# Reshaping a nanobody against a bacterial lipocalin-like protein

The target is a bacterial lipocalin-like domain-containing protein: MTNPLDGKYRITSTTSYQGPIEKRSDGETEIRDGKTSRIDDAKCKWTSTFEILNDNEVKMTSVADPTNSAIDFLLTAPDGTPTREVTTYVANLKLSRKGDDKIQMSGQIHYGSDVVFLTMRKIGP

The starting binder is a nanobody: QVQLVESGGGLVQAGGSLRLSCAASGADLSDILVTWFRQAPGKEREFVAAVTRDDDRTTYLPSVKGRFTISRDNAKNTVYLQMSSLKPEDTAVYYCGGVEYVYRPIGFRPDYWGQGTQVTVSS

A model of the two together, with the target as the first chain:
């Protein structure tokens, strides 16, 4: 299955300000067949799917599976509860697209009282 | 620097009760998430309970739900674990672990650990 969003992306994320320090991070990922998959440093498996809703919106559904993660690894669920269970996060991302090469998606992931601001910018096929 | 100190462990007969305390210093409980873990000899450490700072939401290991209660007292800078209906399989060293809220990512591991307190449940 081929998805118009497929490609290599730079991800920039910033947590919401909750104190005197603001944190920003950068990374790279690939969307293939409308999906990303990665295993983080704690061995939690993250899979995301991307569905174009219209010219300006993409629904991102991210599933975190901590089954094989470090035994002291916890997720913050969308309602703010710490958990060891498989957890799903849904975000509607603003889509800015000009052809196949100029694609940017941005939005927010909420978890409890915290927010991650996310931007994904396509950097290659 | 944040310090966590557990206390209240001991020897108790099956069906008995104990209250564990996790006293924090170097940070206010309003700034950290405190969790309880336990480790039985020869086994890996396992999550037991957590309480949020904001709205007192709690989470429990399924095998202790209904028997254990986690709570916090911000004035005393202490988190408690009330253990009731104790079973021999609850025998373990109990640790409290802490995470600062200022940088909490969606997925996290405790940044700080106490030295632990022994709970022994005899049959």
């Amino acid at each position: 299955m081929t998805n118009p969003l497929d490609g290599k992306y730079r991800i920039t994320s910033t947590t919401s300000y909750q104190g005197p320090i603001e944190k920003r991070s950068d990374g790279e990922t690939e969307i293939r067949d409308g999906k990303t998959s990665r295993i983080d440093d704690a061995k939690c498996k993250w899979t995301s799917t991307f569905e174009i809703l219209n010219d300006n919106e993409v629904k991102m559904t991210s599933v975190a599976d901590p089954t094989n993660s470090a035994i002291d690894f916890l997720l913050t669920a969308p309602d703010g509860t710490p958990t060891r269970e498989v957890t799903t996060y849904v975000a509607n991302l603003k889509l800015s697209r000009k052809g196949d090469d100029k694609i940017q998606m941005s939005g927010q992931i909420h978890y409890g009282s915290d927010v991650v601001f996310l931007t994904m910018r396509k950097i290659g096929p | 620097q944040v310090q966590l100190v557990e206390s209240g462990g001991g020897l108790v007969q099956a069906g008995g009760s104990l209250r564990l305390s996790c006293a924090a210093s170097g940070a206010d409980l309003s700034d950290i998430l405190v969790t309880w873990f336990r480790q039985a000899p020869g086994k890996e450490r396992e999550f037991v309970a957590a309480v949020t700072r904001d709205d007192d939401r709690t989470t429990y290991l399924p095998s202790v739900k209904g028997r254990f209660t986690i709570s916090r007292d911000n004035a005393k800078n202490t988190v408690y674990l009330q253990m009731s209906s104790l079973k021999p399989e609850d025998t373990a060293v109990y640790y409290c672990g802490g995470v600062e809220y200022v940088y909490r990512p969606i997925g996290f591991r405790p940044d700080y650990w106490g030295q632990g307190t022994q709970v022994t449940v005899s049959s």

The site combines strands and loops. Much of it runs from target Ala70 to Arg84, including the acidic Asp72 and Asp79, a strand through Leu74 and Thr76, and the ring of Pro82. Target Trp46, Tyr89 and Tyr111 add an aromatic patch.

At the outset, the binder's CDR3 pairs its backbone with that strand, Ile106 to target Thr76 and Phe108 to target Leu74. Binder Leu33, Ala50 and Thr59 gather around target Pro82, while binder Arg57 and Arg109 form salt bridges with target Asp79 and Asp72, respectively.

Numbering is sequential along each chain and follows no antibody scheme. No experiment stands behind these structures or binding outcomes; all are predictions. Each step is made on the best design so far, the template.

## 1. Pro110→Ile

For the Pro110→Ile variant, the predicted strength of binding grows. In CDR3, the proline simply rests against target Asp72. Isoleucine keeps that contact and adds hydrogen bonding from its backbone to Asp72, including a main-chain pairing. Proline has no amide hydrogen to donate, so supplying one is a plausible source of the gain, which comes even though binder Arg104 loses its salt bridge to target Asp114. Ile110 joins the template.

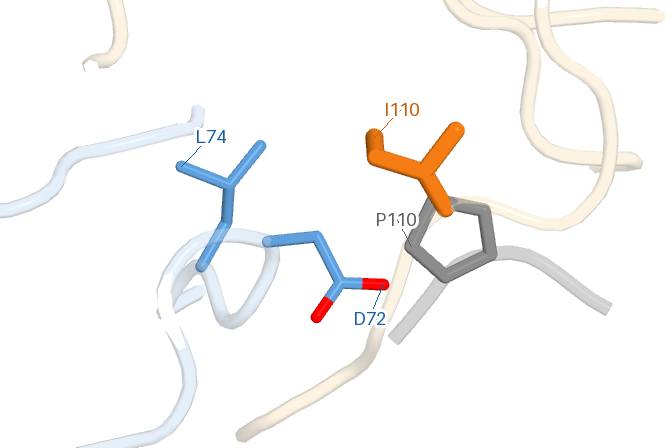
Pro110→Ile beside target Asp72 and Leu74, with the old side chain in gray, the new one in orange and target residues in blue. The close-ups each come from a single predicted structure, whose polar contacts are dashed; the text goes by what most predictions agree on, which may be fewer bonds.

## 2. Asp31→Asn/Val102→Ser/Tyr103→Arg/Ile106→Arg

According to the prediction, these changes make the binder better at holding the target. Arg106 retains the backbone pairing with target Thr76 and still lies against Trp46 and Tyr111, giving up Tyr89 but adding a hydrogen bond to Tyr111. A long chain with a cationic tip can suit aromatic rings, although here it also approaches the positive target Arg38.

Binder Tyr103, which in this template touches target Thr15, Tyr17 and Lys23, becomes an arginine that only grazes Lys23. Positions 31 and 102 make little or no contact either way. Binder Arg104 loses a backbone hydrogen bond to target Tyr111, and Ile110 its main-chain pairing with target Asp72. This mixed picture singles out no cause, and all four changes are carried forward.

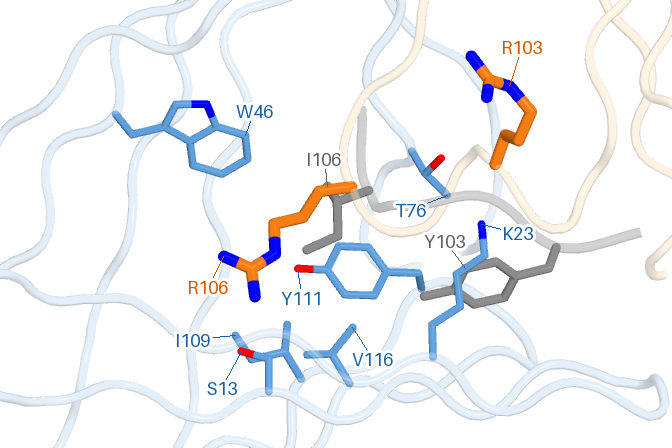
Ile106→Arg and Tyr103→Arg, with target residues including Lys23, Trp46, Thr76 and Tyr111.

## 3. Arg106→Asn/Phe108→Leu/Arg109→Tyr/Ile110→Gln

If you make these CDR3 changes, predicted binding goes down sharply. The backbone pairing with target Leu74 and Thr76 survives, but Leu108 lacks the phenylalanine's packing against Leu74. Tyr109 keeps contact with target Phe73 while losing Ala70 and the salt bridge to Asp72. Asn106 and Gln110 stay against their predecessors' neighbours. The suggestion is that strand pairing needs side-chain support, though no one loss can be blamed. The template stands.

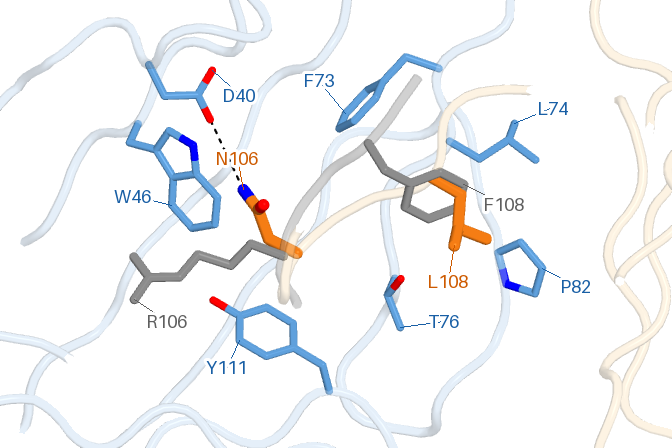
Arg106→Asn and Phe108→Leu, with target residues including Trp46, Leu74, Thr76 and Tyr111.

## 4. Asp111→Glu

The Asp111→Glu variant's computed affinity is essentially maintained. Neither acid at this CDR3 position makes lasting contact with the target, so an extra methylene with the same charge probably matters little. Elsewhere, binder Ile110 regains its main-chain pairing with target Asp72, and binder Phe47 loses touch with target Arg84. The template keeps Asp111.

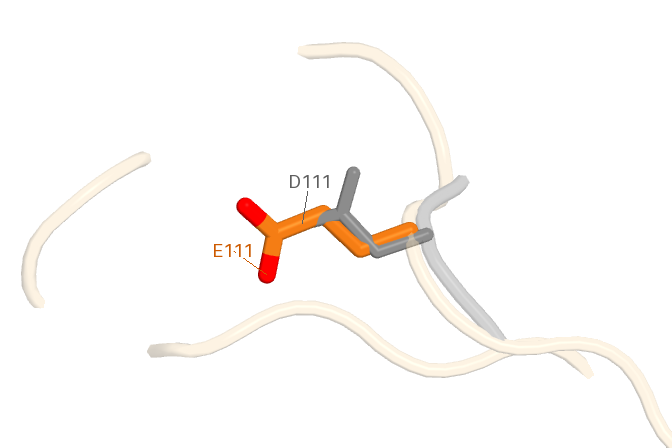
Asp111→Glu on the binder, with no target residue near enough to draw.

## 5. Pro105→Gly

Against the template, Pro105→Gly is predicted to give a better binder. The proline only brushes target Thr15, Thr76 and Tyr111, so there is little packing to lose. Glycine makes a backbone hydrogen bond to Thr76, right beside the existing strand pairing. As at position 110, removing the ring frees an amide and relaxes the backbone, which may let CDR3 settle against the target. Gly105 is carried forward.

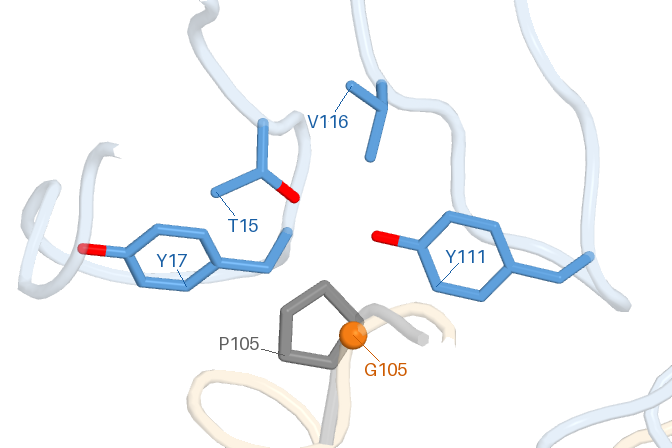
Pro105→Gly with target Thr15, Tyr17, Tyr111 and Val116.

## 6. Arg53→Phe/Asp54→Glu/Arg103→Tyr/Gly105→Tyr

For this variant, the modelled strength of binding shrinks. Tyr105 reaches target Lys23, Arg24 and Val116 and hydrogen-bonds to Ser25, while Tyr103 also meets Lys23. However, position 105 loses its backbone bond to target Thr76, and binder Arg104 its bond to target Gly80. CDR2 positions 53 and 54 remain unengaged. The new contacts may be a poor trade for the hold on Thr76, but the changes are not tested separately. None is kept.

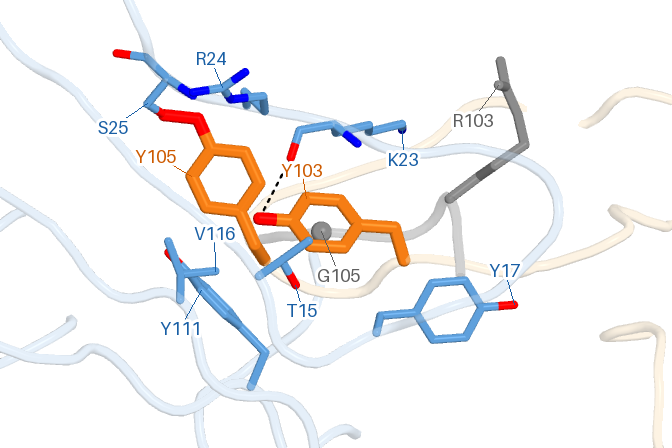
Gly105→Tyr and Arg103→Tyr, with target residues including Lys23, Arg24, Ser25 and Val116.

## 7. Asp54→Tyr

According to the prediction, Asp54→Tyr makes the binder neither clearly better nor worse at holding the target. The aspartate has no stable partner, whereas tyrosine lies against target Gly80 and hydrogen-bonds to Ser113. Binder Thr52 meanwhile slides from target Pro82 to Thr81. Perhaps these peripheral contacts only repay the cost of displacing water and ordering the side chain. Asp54 stays.

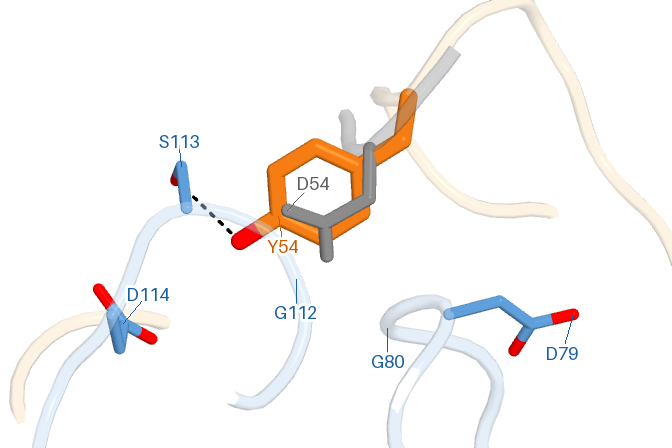
Asp54→Tyr with target Asp79, Gly80, Gly112, Ser113 and Asp114.

## 8. Leu33→Ile/Arg53→Gln/Gly105→Arg/Phe108→Leu

Make these changes together, and binding is expected to fall a long way. Much looks familiar: Ile33 still meets target Pro82, Gln53 remains unengaged, and Arg105 keeps the backbone bond to target Thr76. Leu108 holds on to target Leu74 but no longer reaches Pro82, and binder Arg109 loses target Ala70.

These modest differences do not fully explain so large a drop. Phe108→Leu is shared with step 3, which makes the missing aromatic ring a suspect without proving the case. The template is unchanged.

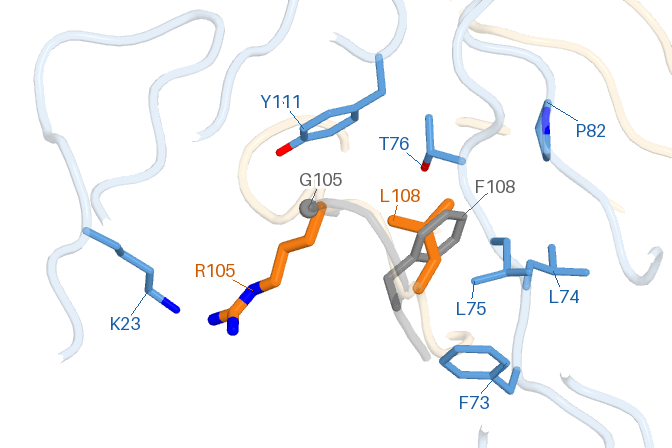
Phe108→Leu and Gly105→Arg, with target residues including Leu74, Thr76, Pro82 and Tyr111.

## 9. Arg106→Lys

The Arg106→Lys variant's predicted affinity holds about level. Lysine preserves the contacts with target Trp46 and Tyr111 and the backbone pairing with Thr76. It adds a hydrogen bond to target Ser25 and, like arginine, sits near the like charge of Arg38. Either long, basic side chain seems to serve, so the guanidinium group appears dispensable. The template retains Arg106.

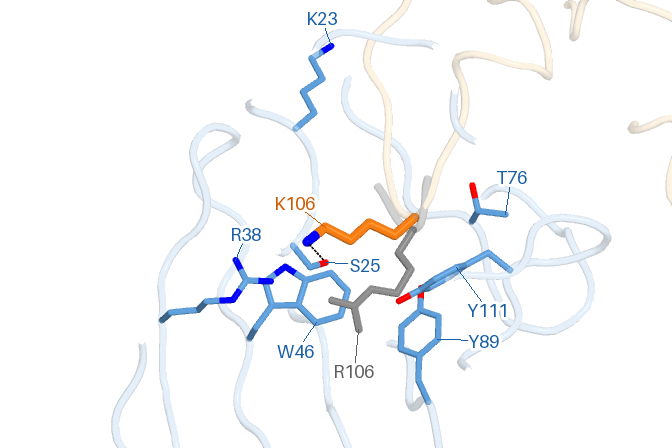
Arg106→Lys, with target residues including Ser25, Arg38, Trp46 and Tyr111.

## 10. Ala50→Leu

Compared with the template, Ala50→Leu is predicted to leave a much poorer binder. Both residues contact target Pro82 from CDR2, but with leucine the whole binder shifts. Framework Phe37 moves from target Asp72 to Leu74, framework Phe47 moves from Leu74 to Thr81 and Pro82, and binder Thr52 comes off Pro82. The likely reading is that alanine's methyl already fills the space, and a larger group forces the surfaces out of register. Ala50 stays.

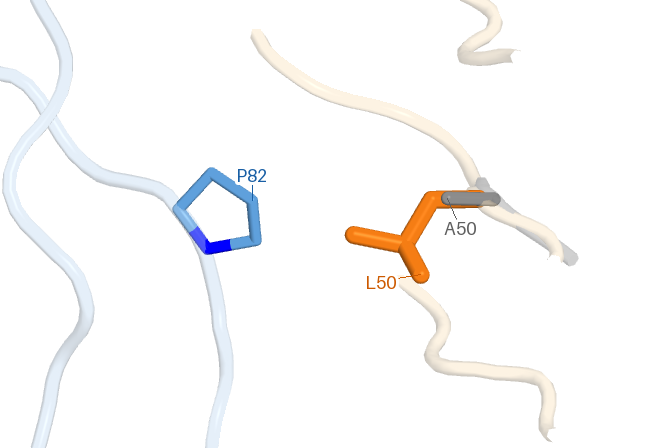
Ala50→Leu beside target Pro82, with the old binder laid onto the new pose.

## 11. Arg104→Thr

For the Arg104→Thr variant, the computed strength of binding persists at about the same level. In the current template, Arg104 lies along target Thr76, hydrogen-bonds to the Gly80 backbone and again forms a salt bridge with Asp114. Threonine keeps only a glancing contact with Thr76. The contacts alone would suggest a penalty; possibly the arginine pays about as much in desolvation and lost mobility as it earns. The change is not adopted.

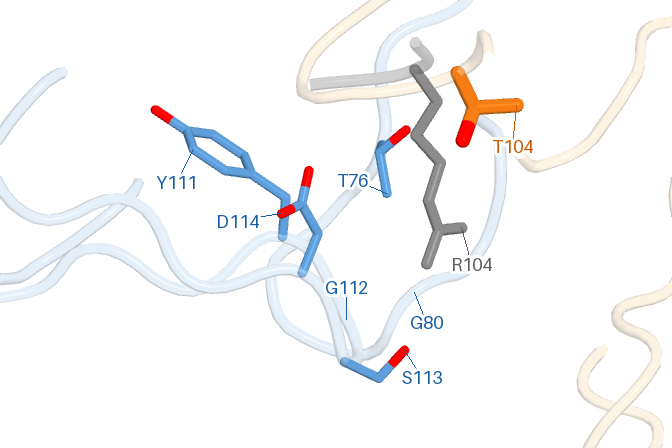
Arg104→Thr, with target residues including Thr76, Gly80 and Asp114.

## 12. Gly105→Gln

By the prediction, Gly105→Gln leaves the binder about as good at holding the target. Glutamine makes the same backbone hydrogen bond to target Thr76. Elsewhere, binder Arg109 picks up target Ala42, and Arg104 loses its bond to target Gly80. This suggests that the gain in step 5 owes more to removing proline than to glycine's small size or unusual flexibility. Gly105 remains.

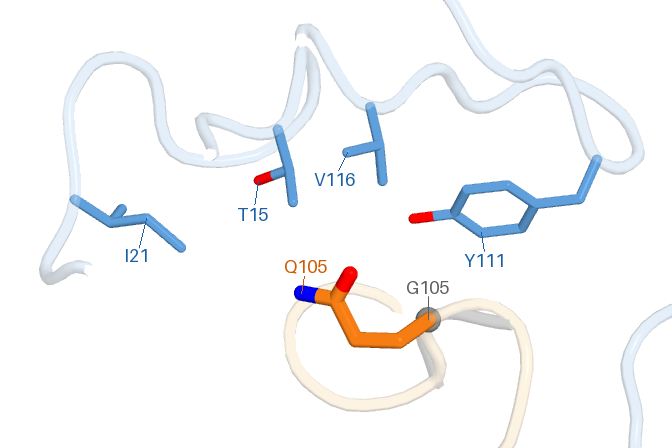
Gly105→Gln with target Thr15, Ile21, Tyr111 and Val116.

## 13. Thr58→Leu

If you make Thr58→Leu, predicted binding more or less stays put. This CDR2 residue only skims target Thr81, before and after. Its neighbours Arg57 and Thr59 engage the target, so position 58 probably faces away, where added hydrophobic surface has little to bury against. The template keeps threonine.

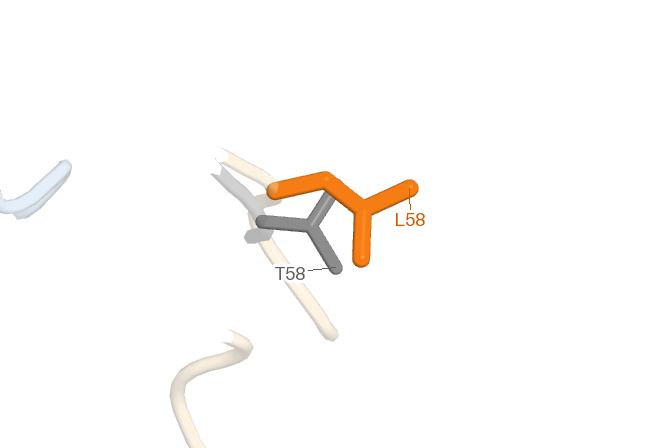
Thr58→Leu on the binder, with no target residue close enough to be shown.

## 14. Thr52→Tyr/Glu100→Arg/Gly107→Lys/Phe108→Ala

This variant's predicted affinity decreases steeply. The binder cannot be placed reliably on the target, so only the old contacts can be read. Phe108 spans target Leu74 and Pro82, which alanine is unlikely to manage. Gly107 lies lightly along target Phe73 to Leu75, and Thr52 touches Pro82, so bulk at either position could crowd the interface. Glu100 has no regular partner. Several of these changes could contribute, and all are discarded.

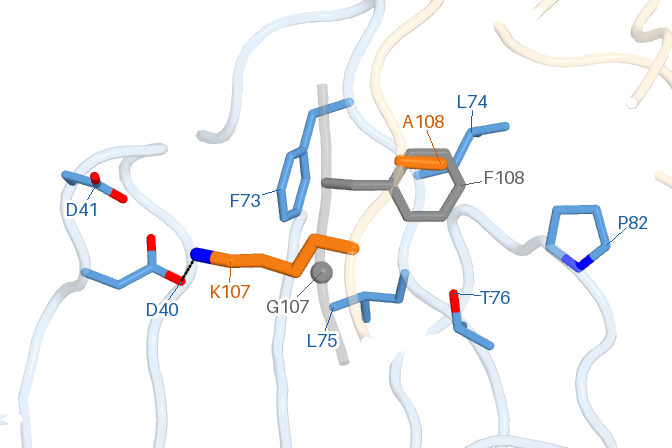
Gly107→Lys and Phe108→Ala, with target residues including Phe73, Leu74, Leu75 and Pro82.

## 15. Asn31→Asp/Tyr101→Phe/Phe108→Leu/Ile110→Tyr

Against the template, this set is predicted to give a far poorer binder. Again, no trustworthy arrangement of the complex emerges. In the template, Asn31 is unengaged and Tyr101 only grazes target Asp114, whereas Phe108 and Ile110 sit directly on target Leu74 and Asp72. The changes at 108 and 110 are therefore the likelier causes, though their effects cannot be separated. The template stands.

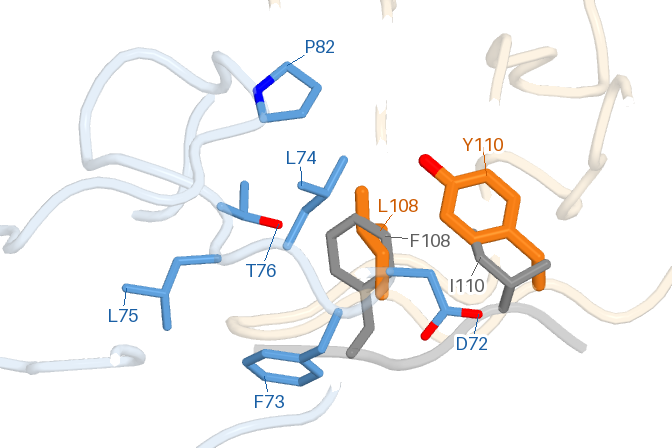
Phe108→Leu and Ile110→Tyr, with target residues including Asp72, Phe73, Leu74 and Pro82.

## The resulting design

The best design overall is the one from step 5: QVQLVESGGGLVQAGGSLRLSCAASGADLSNILVTWFRQAPGKEREFVAAVTRDDDRTTYLPSVKGRFTISRDNAKNTVYLQMSSLKPEDTAVYYCGGVEYSRRGRGFRIDYWGQGTQVTVSS

It carries Asp31→Asn/Val102→Ser/Tyr103→Arg/Pro105→Gly/Ile106→Arg/Pro110→Ile. It is predicted to bind far better than the starting nanobody, and its interface is modelled with confidence.

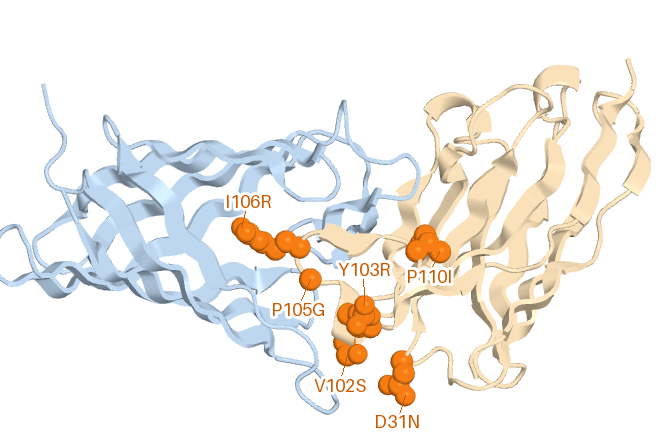
The final complex, with the target in pale blue, the binder in pale orange and side chains that differ from the start as orange spheres.

## What this target wants from a binder

The predictions favor a CDR3 whose backbone can hydrogen-bond along target Asp72 to Thr76, through binder positions 105, 106, 108 and 110. Proline is best avoided at either end of that stretch: isoleucine does better at 110, and glycine or glutamine serves at 105. At 106, arginine and lysine do about equally well against target Trp46 and Tyr111.

They also favor keeping Phe108 over target Leu74 and Pro82, and Arg109 paired with target Asp72. Every variant lacking Phe108 is predicted to bind far worse, although neither position is ever changed alone. Around this core, framework Phe37, Phe47 and Trp113 cover target Asp72 and Leu74, and Arg57 pairs with target Asp79; their contribution is inferred from contacts only.

Facing target Pro82, binder position 50 is best kept small, since leucine there is enough to shift the modelled complex and greatly weaken predicted binding. Binder positions 54, 58, 104 and 111 tolerate the single changes tried but gain nothing clear, even where new contacts appear. On the whole, the predictions reward a close backbone fit along the target strand more than extra contacts around its edges.